# Fitting a minibinder to a nucleotidyltransferase domain

How can a small protein cover exposed hydrophobic side chains while accommodating the charges around them? That is the problem at this largely helical site on a polymerase beta nucleotidyltransferase domain-containing protein from Fusobacteriaceae, where leucine, isoleucine and phenylalanine lie among glutamates, lysines and arginines.

Target sequence: MKEIKDIILEELSEIEKEIVYIFGSYAKGEATRSSDVDIAVYSLKDYDSFDFFLKAQNISKRIKREVDLVQLKQSSTVFQKEVIENGKVIFERSAIEREKFELLVFKKYSRLNEERKKIIENYGVEL

Starting minibinder, 93 residues: SKEIKKKAARLLALLIRALAYYVENEELLRILSIAEKIAKEKPGNLEEAVKEVEEQAEKVSSPLLKKALFINIRGAKNQNVDALKSYLKVLVN

Every structure here, and every gain, loss or unchanged result, is computed rather than measured. Each candidate carries substitutions in the binder and is compared with the parent sequence, meaning the best design up to that point.

## Val90Leu

Q: What happens when Val90, in binder helix 5, grows into leucine?

A: The substitution is computed to be unfavorable, so valine stays. Both residues rest against target Lys100, Leu103 and Leu104 and form a backbone hydrogen bond to target Lys107. These unchanged contacts do not explain the loss.

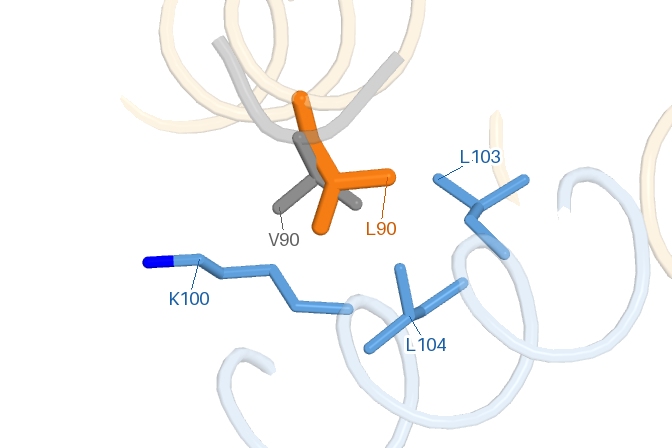
Val90Leu is shown with the old side chain gray, the new one orange, and target Lys100, Leu103 and Leu104 blue. Dashes in these pictures mark polar contacts in a single prediction; the text follows the consensus of the predictions, so the two can differ.

## Arg74Tyr

Q: How does tyrosine fare in place of Arg74 in helix 4?

A: It is computed to be unfavorable and is dropped. Arginine forms a salt bridge with target Glu99, despite the nearby positive charge of target Arg98. Tyrosine finds no lasting partner, suggesting that the bridge outweighs the repulsion.

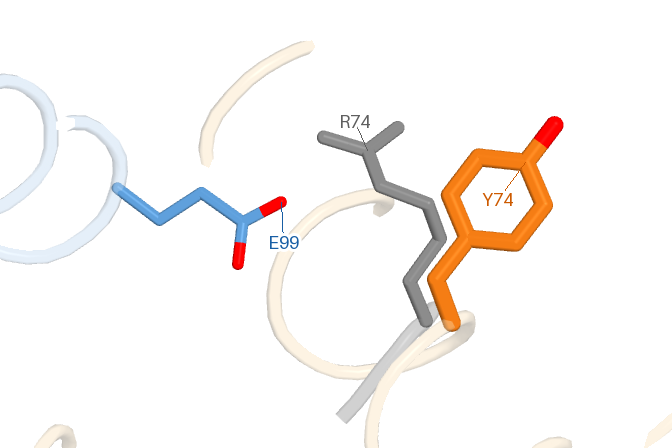
Arg74Tyr is shown with target Glu99.

## Ala68Met

Q: What follows from lengthening Ala68, in helix 4, to methionine?

A: The computed effect is favorable, and this candidate becomes the parent sequence. Alanine meets only target Phe106, whereas methionine also reaches Glu102 and Leu103, probably filling space with its flexible, nonpolar chain. Meanwhile, binder Leu65 leaves target Phe106, and binder Lys67 trades packing against target Ile84 for a hydrogen bond to its backbone.

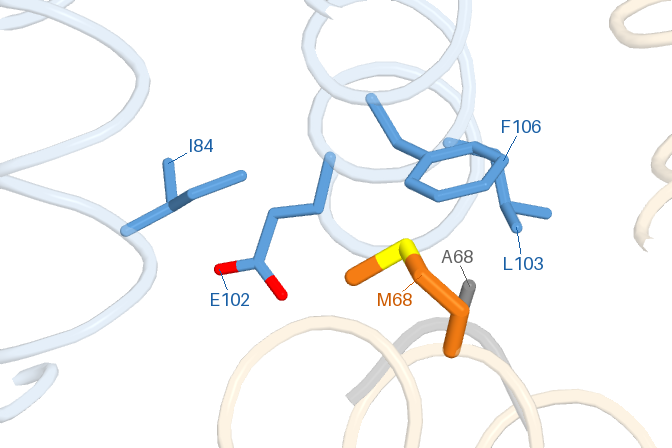
Ala68Met appears with target Ile84, Glu102, Leu103 and Phe106.

## Lys51Glu

Q: What does reversing the charge of Lys51 in helix 3 do?

A: Lys51Glu is computed to be roughly neutral and is not kept. Neither side chain steadily contacts the target, which fits the result.

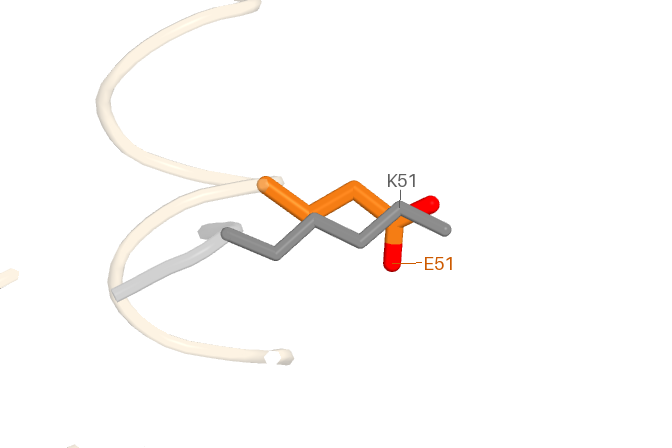
Lys51Glu is shown with no target residue close enough to draw.

## Lys89Asp

Q: What does reversing the charge of Lys89 in helix 5 do?

A: Lys89Asp is computed to be favorable and joins the parent sequence. Neither residue has a persistent target partner, so direct contacts leave the gain unexplained.

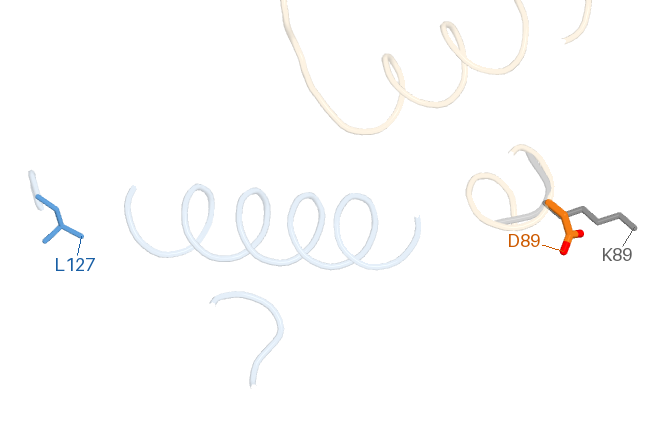
Lys89Asp appears with target Leu127.

## Leu65Thr and Asn80Gln

Q: How does Leu65Thr in helix 4 combine with Asn80Gln in a loop?

A: The pair is computed to be strongly unfavorable and is discarded. In the parent sequence, Leu65 has no steady target contact and Asn80 only grazes target Ile96. The candidate cannot be placed reliably on the target. Threonine may weaken the helix or the binder's core, but neither substitution is tested alone.

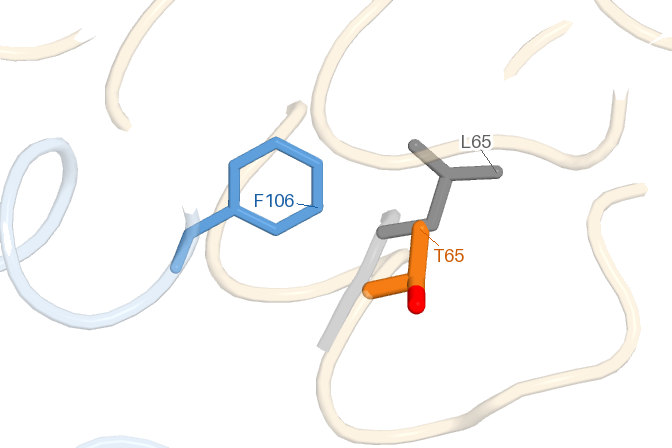
Leu65Thr is overlaid on the earlier design's pose, with target Phe106.

## Ile71Val and Tyr87Ala

Q: What if Ile71 in helix 4 shrinks to valine and Tyr87 in helix 5 to alanine?

A: The computed result is strongly unfavorable, and the parent sequence stands. Both original residues lie against target Glu99 and Leu103; the tyrosine also contacts target Lys100 and hydrogen-bonds to Glu99. No trustworthy bound arrangement emerges for the candidate. Lost packing is a plausible cause, though each substitution's share is unknown.

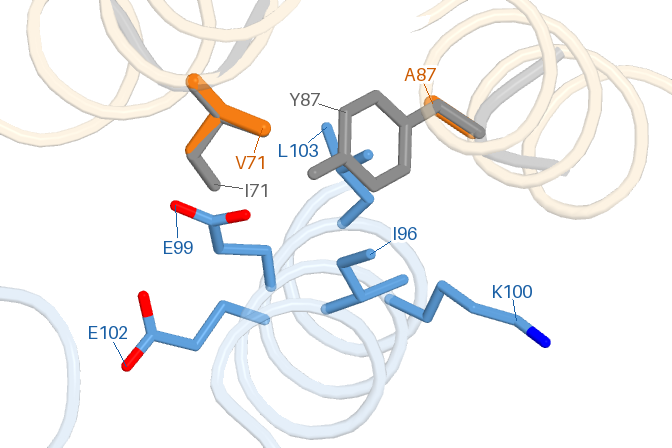
Tyr87Ala and Ile71Val are overlaid on the earlier design's pose, with target Ile96, Glu99, Lys100, Glu102 and Leu103.

## Asn93Gln

Q: What comes of extending the binder's terminal Asn93 to glutamine?

A: The change is computed to make little difference, so asparagine remains. Its backbone hydrogen bond to target Lys107 gives way to glancing contacts with target Lys107 and Arg111, suggesting that this terminal bond is dispensable.

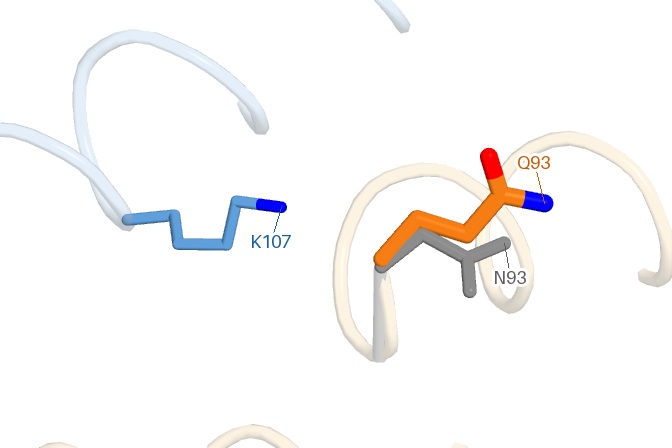
Asn93Gln appears with target Lys107, the old binder overlaid on the new pose.

## Lys67Glu

Q: How does glutamate compare with Lys67 in helix 4?

A: Glutamate is computed to be unfavorable, and lysine stays. Lysine donates a hydrogen bond to the backbone of target Ile84 and forms a salt bridge with target Glu102. Glutamate loses both and puts a negative charge beside Glu102, probably causing repulsion. Binder Leu64 also loses contact with Ile84.

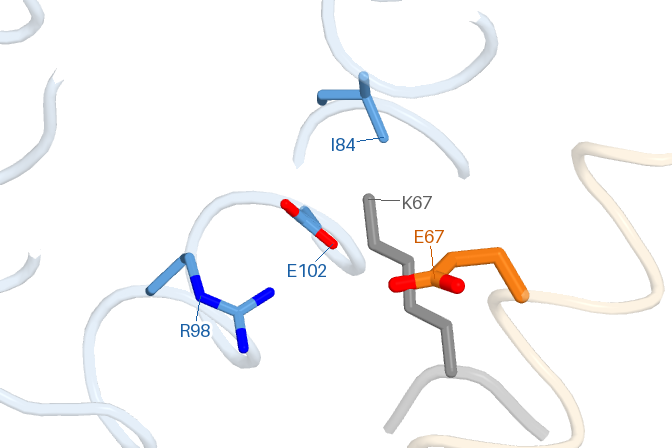
Lys67Glu is shown with target Ile84, Arg98 and Glu102.

## Leu91Tyr

Q: What is the effect of replacing Leu91, in helix 5, with tyrosine?

A: Computed to be strongly unfavorable, this candidate is set aside. Leucine sits against target Leu103, while tyrosine meets target Phe106 and Ile120 instead, and binder Leu14 gains contact with target Tyr123. The larger, more polar ring may disturb how the binder sits, despite reaching new partners.

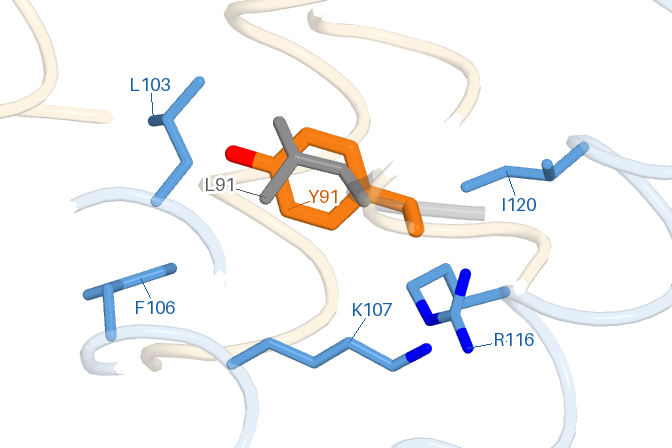
Leu91Tyr appears with target Leu103, Phe106, Lys107, Arg116 and Ile120, the old binder overlaid on the new pose.

## Val23Ala and Lys67Tyr

Q: What results from pairing Val23Ala, in the loop after helix 1, with Lys67Tyr?

A: Together they are computed to be unfavorable, and neither is kept. Alanine gives up valine's contact with target Phe106. Tyrosine lies against target Ile84 and Glu102 and hydrogen-bonds to Arg98 and Glu102, but lacks lysine's bond to the Ile84 backbone. Binder Leu64 loses Ile84, while binder Tyr22 gains target Arg111. Either substitution could be responsible.

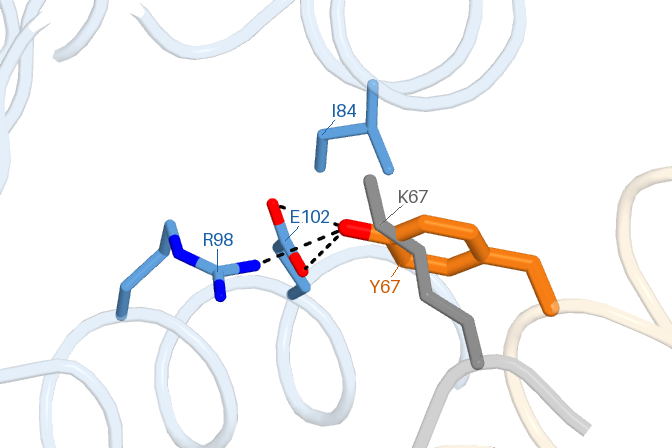
Lys67Tyr is shown with target Ile84, Arg98 and Glu102.

## Tyr87Leu

Q: How does leucine perform in place of Tyr87?

A: The substitution is computed to be unfavorable, so tyrosine remains. Leucine preserves contact with target Glu99, Lys100 and Leu103 and adds Ile96, but its side chain cannot hydrogen-bond to Glu99. The hydroxyl, the ring's shape or both probably matter.

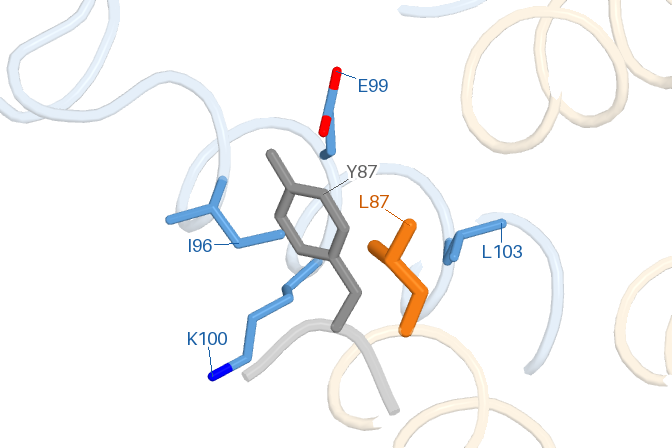
Tyr87Leu appears with target Ile96, Glu99, Lys100 and Leu103.

## Pro63Gln and Val90Phe

Q: What happens with Pro63Gln in helix 4 alongside Val90Phe in helix 5?

A: This candidate is computed to be strongly unfavorable and is dropped. Glutamine, like proline, contacts target Glu85. Phenylalanine retains target Lys100 and the backbone bond to Lys107, but loses Leu103 and Leu104. Binder Leu91 also leaves Leu103, and binder Ser86 switches from packing to hydrogen bonding with Lys100. An oversized residue at position 90 would fit the Val90Leu result, although glutamine may contribute.

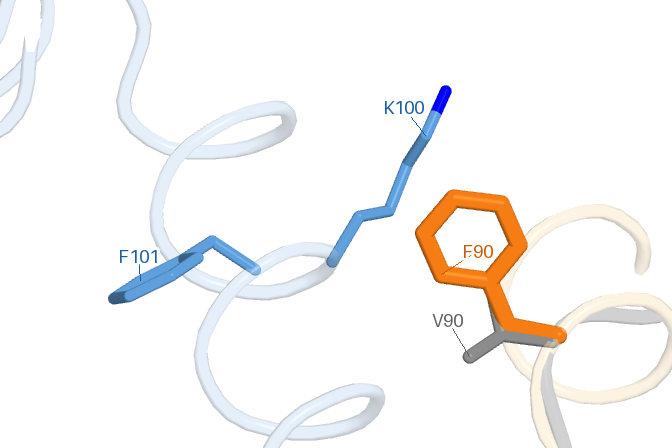
Val90Phe appears with target Lys100 and Phe101, the old binder overlaid on the new pose.

## Lys7Glu and Pro63Lys

Q: What happens with Lys7Glu in helix 1 alongside Pro63Lys in helix 4?

A: The pair is computed to be favorable, and both enter the parent sequence. Position 7 makes no steady target contact before or after. Lys63 keeps proline's contact with target Glu85 and adds a hydrogen bond to target Asn86. Binder Lys67 gains contact with Glu85 but loses its salt bridge to target Glu102. The new bond may help, but neither substitution can be credited separately.

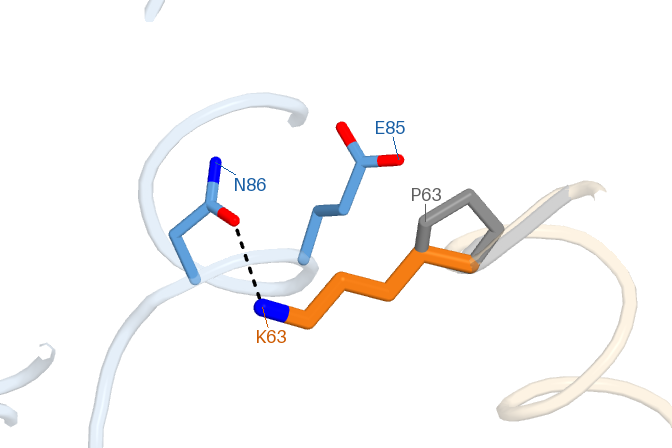
Pro63Lys appears with target Glu85 and Asn86, the old binder overlaid on the new pose.

## Glu36Arg and Lys67Tyr

Q: How does Lys67Tyr fare in this parent sequence, accompanied by Glu36Arg in helix 2?

A: The computed outcome is unfavorable, and neither is adopted. Arginine loses glutamate's faint contact with target Gly124. Tyrosine again hydrogen-bonds to target Arg98 and Glu102, giving up the Ile84 backbone bond and the Glu85 contact. Binder Val23 and Leu64 lose target Phe106 and Ile84, respectively. Every replacement of Lys67 loses the same Ile84 interactions, suggesting a shared cause, though tyrosine is never tested alone.

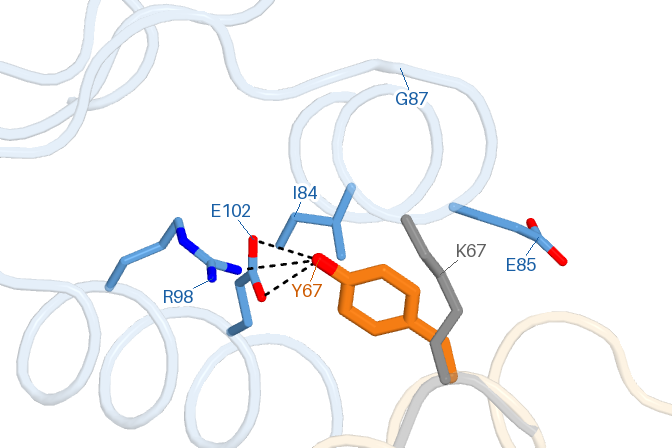
Lys67Tyr is shown with target Ile84, Glu85, Gly87, Arg98 and Glu102.

## Leu64Ala

Q: What does shortening Leu64, in helix 4, to alanine do?

A: It is computed to be strongly unfavorable, so leucine stays. Leucine nestles among target Lys81, Ile84, Glu85 and Phe106, with a backbone hydrogen bond to Glu85. Alanine merely brushes Lys81, Glu85 and Phe106. Binder Tyr22 also loses Phe106 and binder Lys67 loses Glu85, suggesting that leucine anchors the surrounding interface.

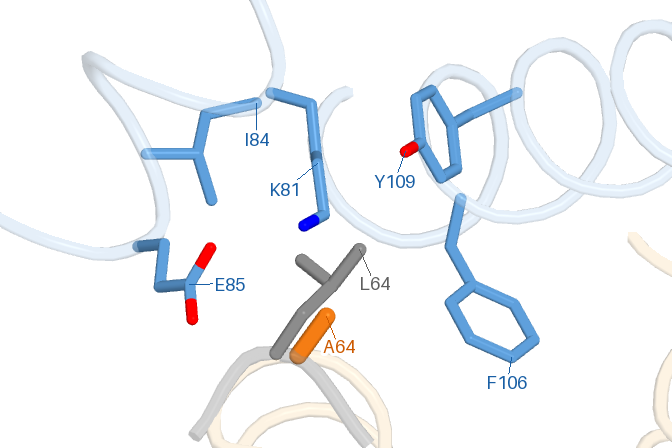
Leu64Ala appears with target Lys81, Ile84, Glu85, Phe106 and Tyr109.

## The resulting design

The best design carries Lys7Glu, Pro63Lys, Ala68Met and Lys89Asp. It is computed to be far more favorable than the start, with a confidently predicted interface.

Final sequence: SKEIKKEAARLLALLIRALAYYVENEELLRILSIAEKIAKEKPGNLEEAVKEVEEQAEKVSSKLLKKMLFINIRGAKNQNVDALKSYLDVLVN

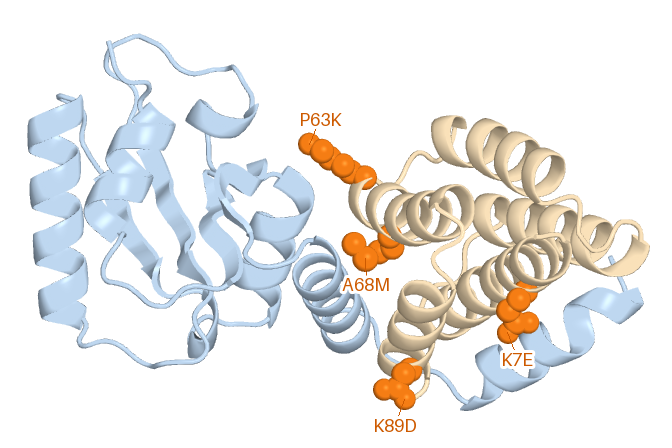
The final complex shows the target in pale blue, the binder in pale orange, and side chains that differ from the start as orange spheres.

## What this target wants from a binder

The predictions favor well-fitted nonpolar side chains on binder helices 4 and 5: leucine at 64 against target Ile84 and Phe106, methionine at 68 across target Leu103 and Phe106, and compact valine at 90 and leucine at 91 against Leu103. Binder Ile71 also covers this patch, although its contribution is not isolated.

Around the patch, they favor specific polar partners: binder Arg74 and Tyr87 for target Glu99, and binder Lys67 for the backbone of target Ile84. Binder Lys63 and Glu7 are favored as a pair, and Asp89 for reasons the contacts do not reveal.

Within the binder, the predictions argue against trimming Leu64, enlarging Val90, placing tyrosine at 74 or 91, making position 67 acidic, or replacing Tyr87 with an aliphatic residue. They also caution against judging a substitution by its new partners alone, since these can come at the cost of existing packing and hydrogen bonds.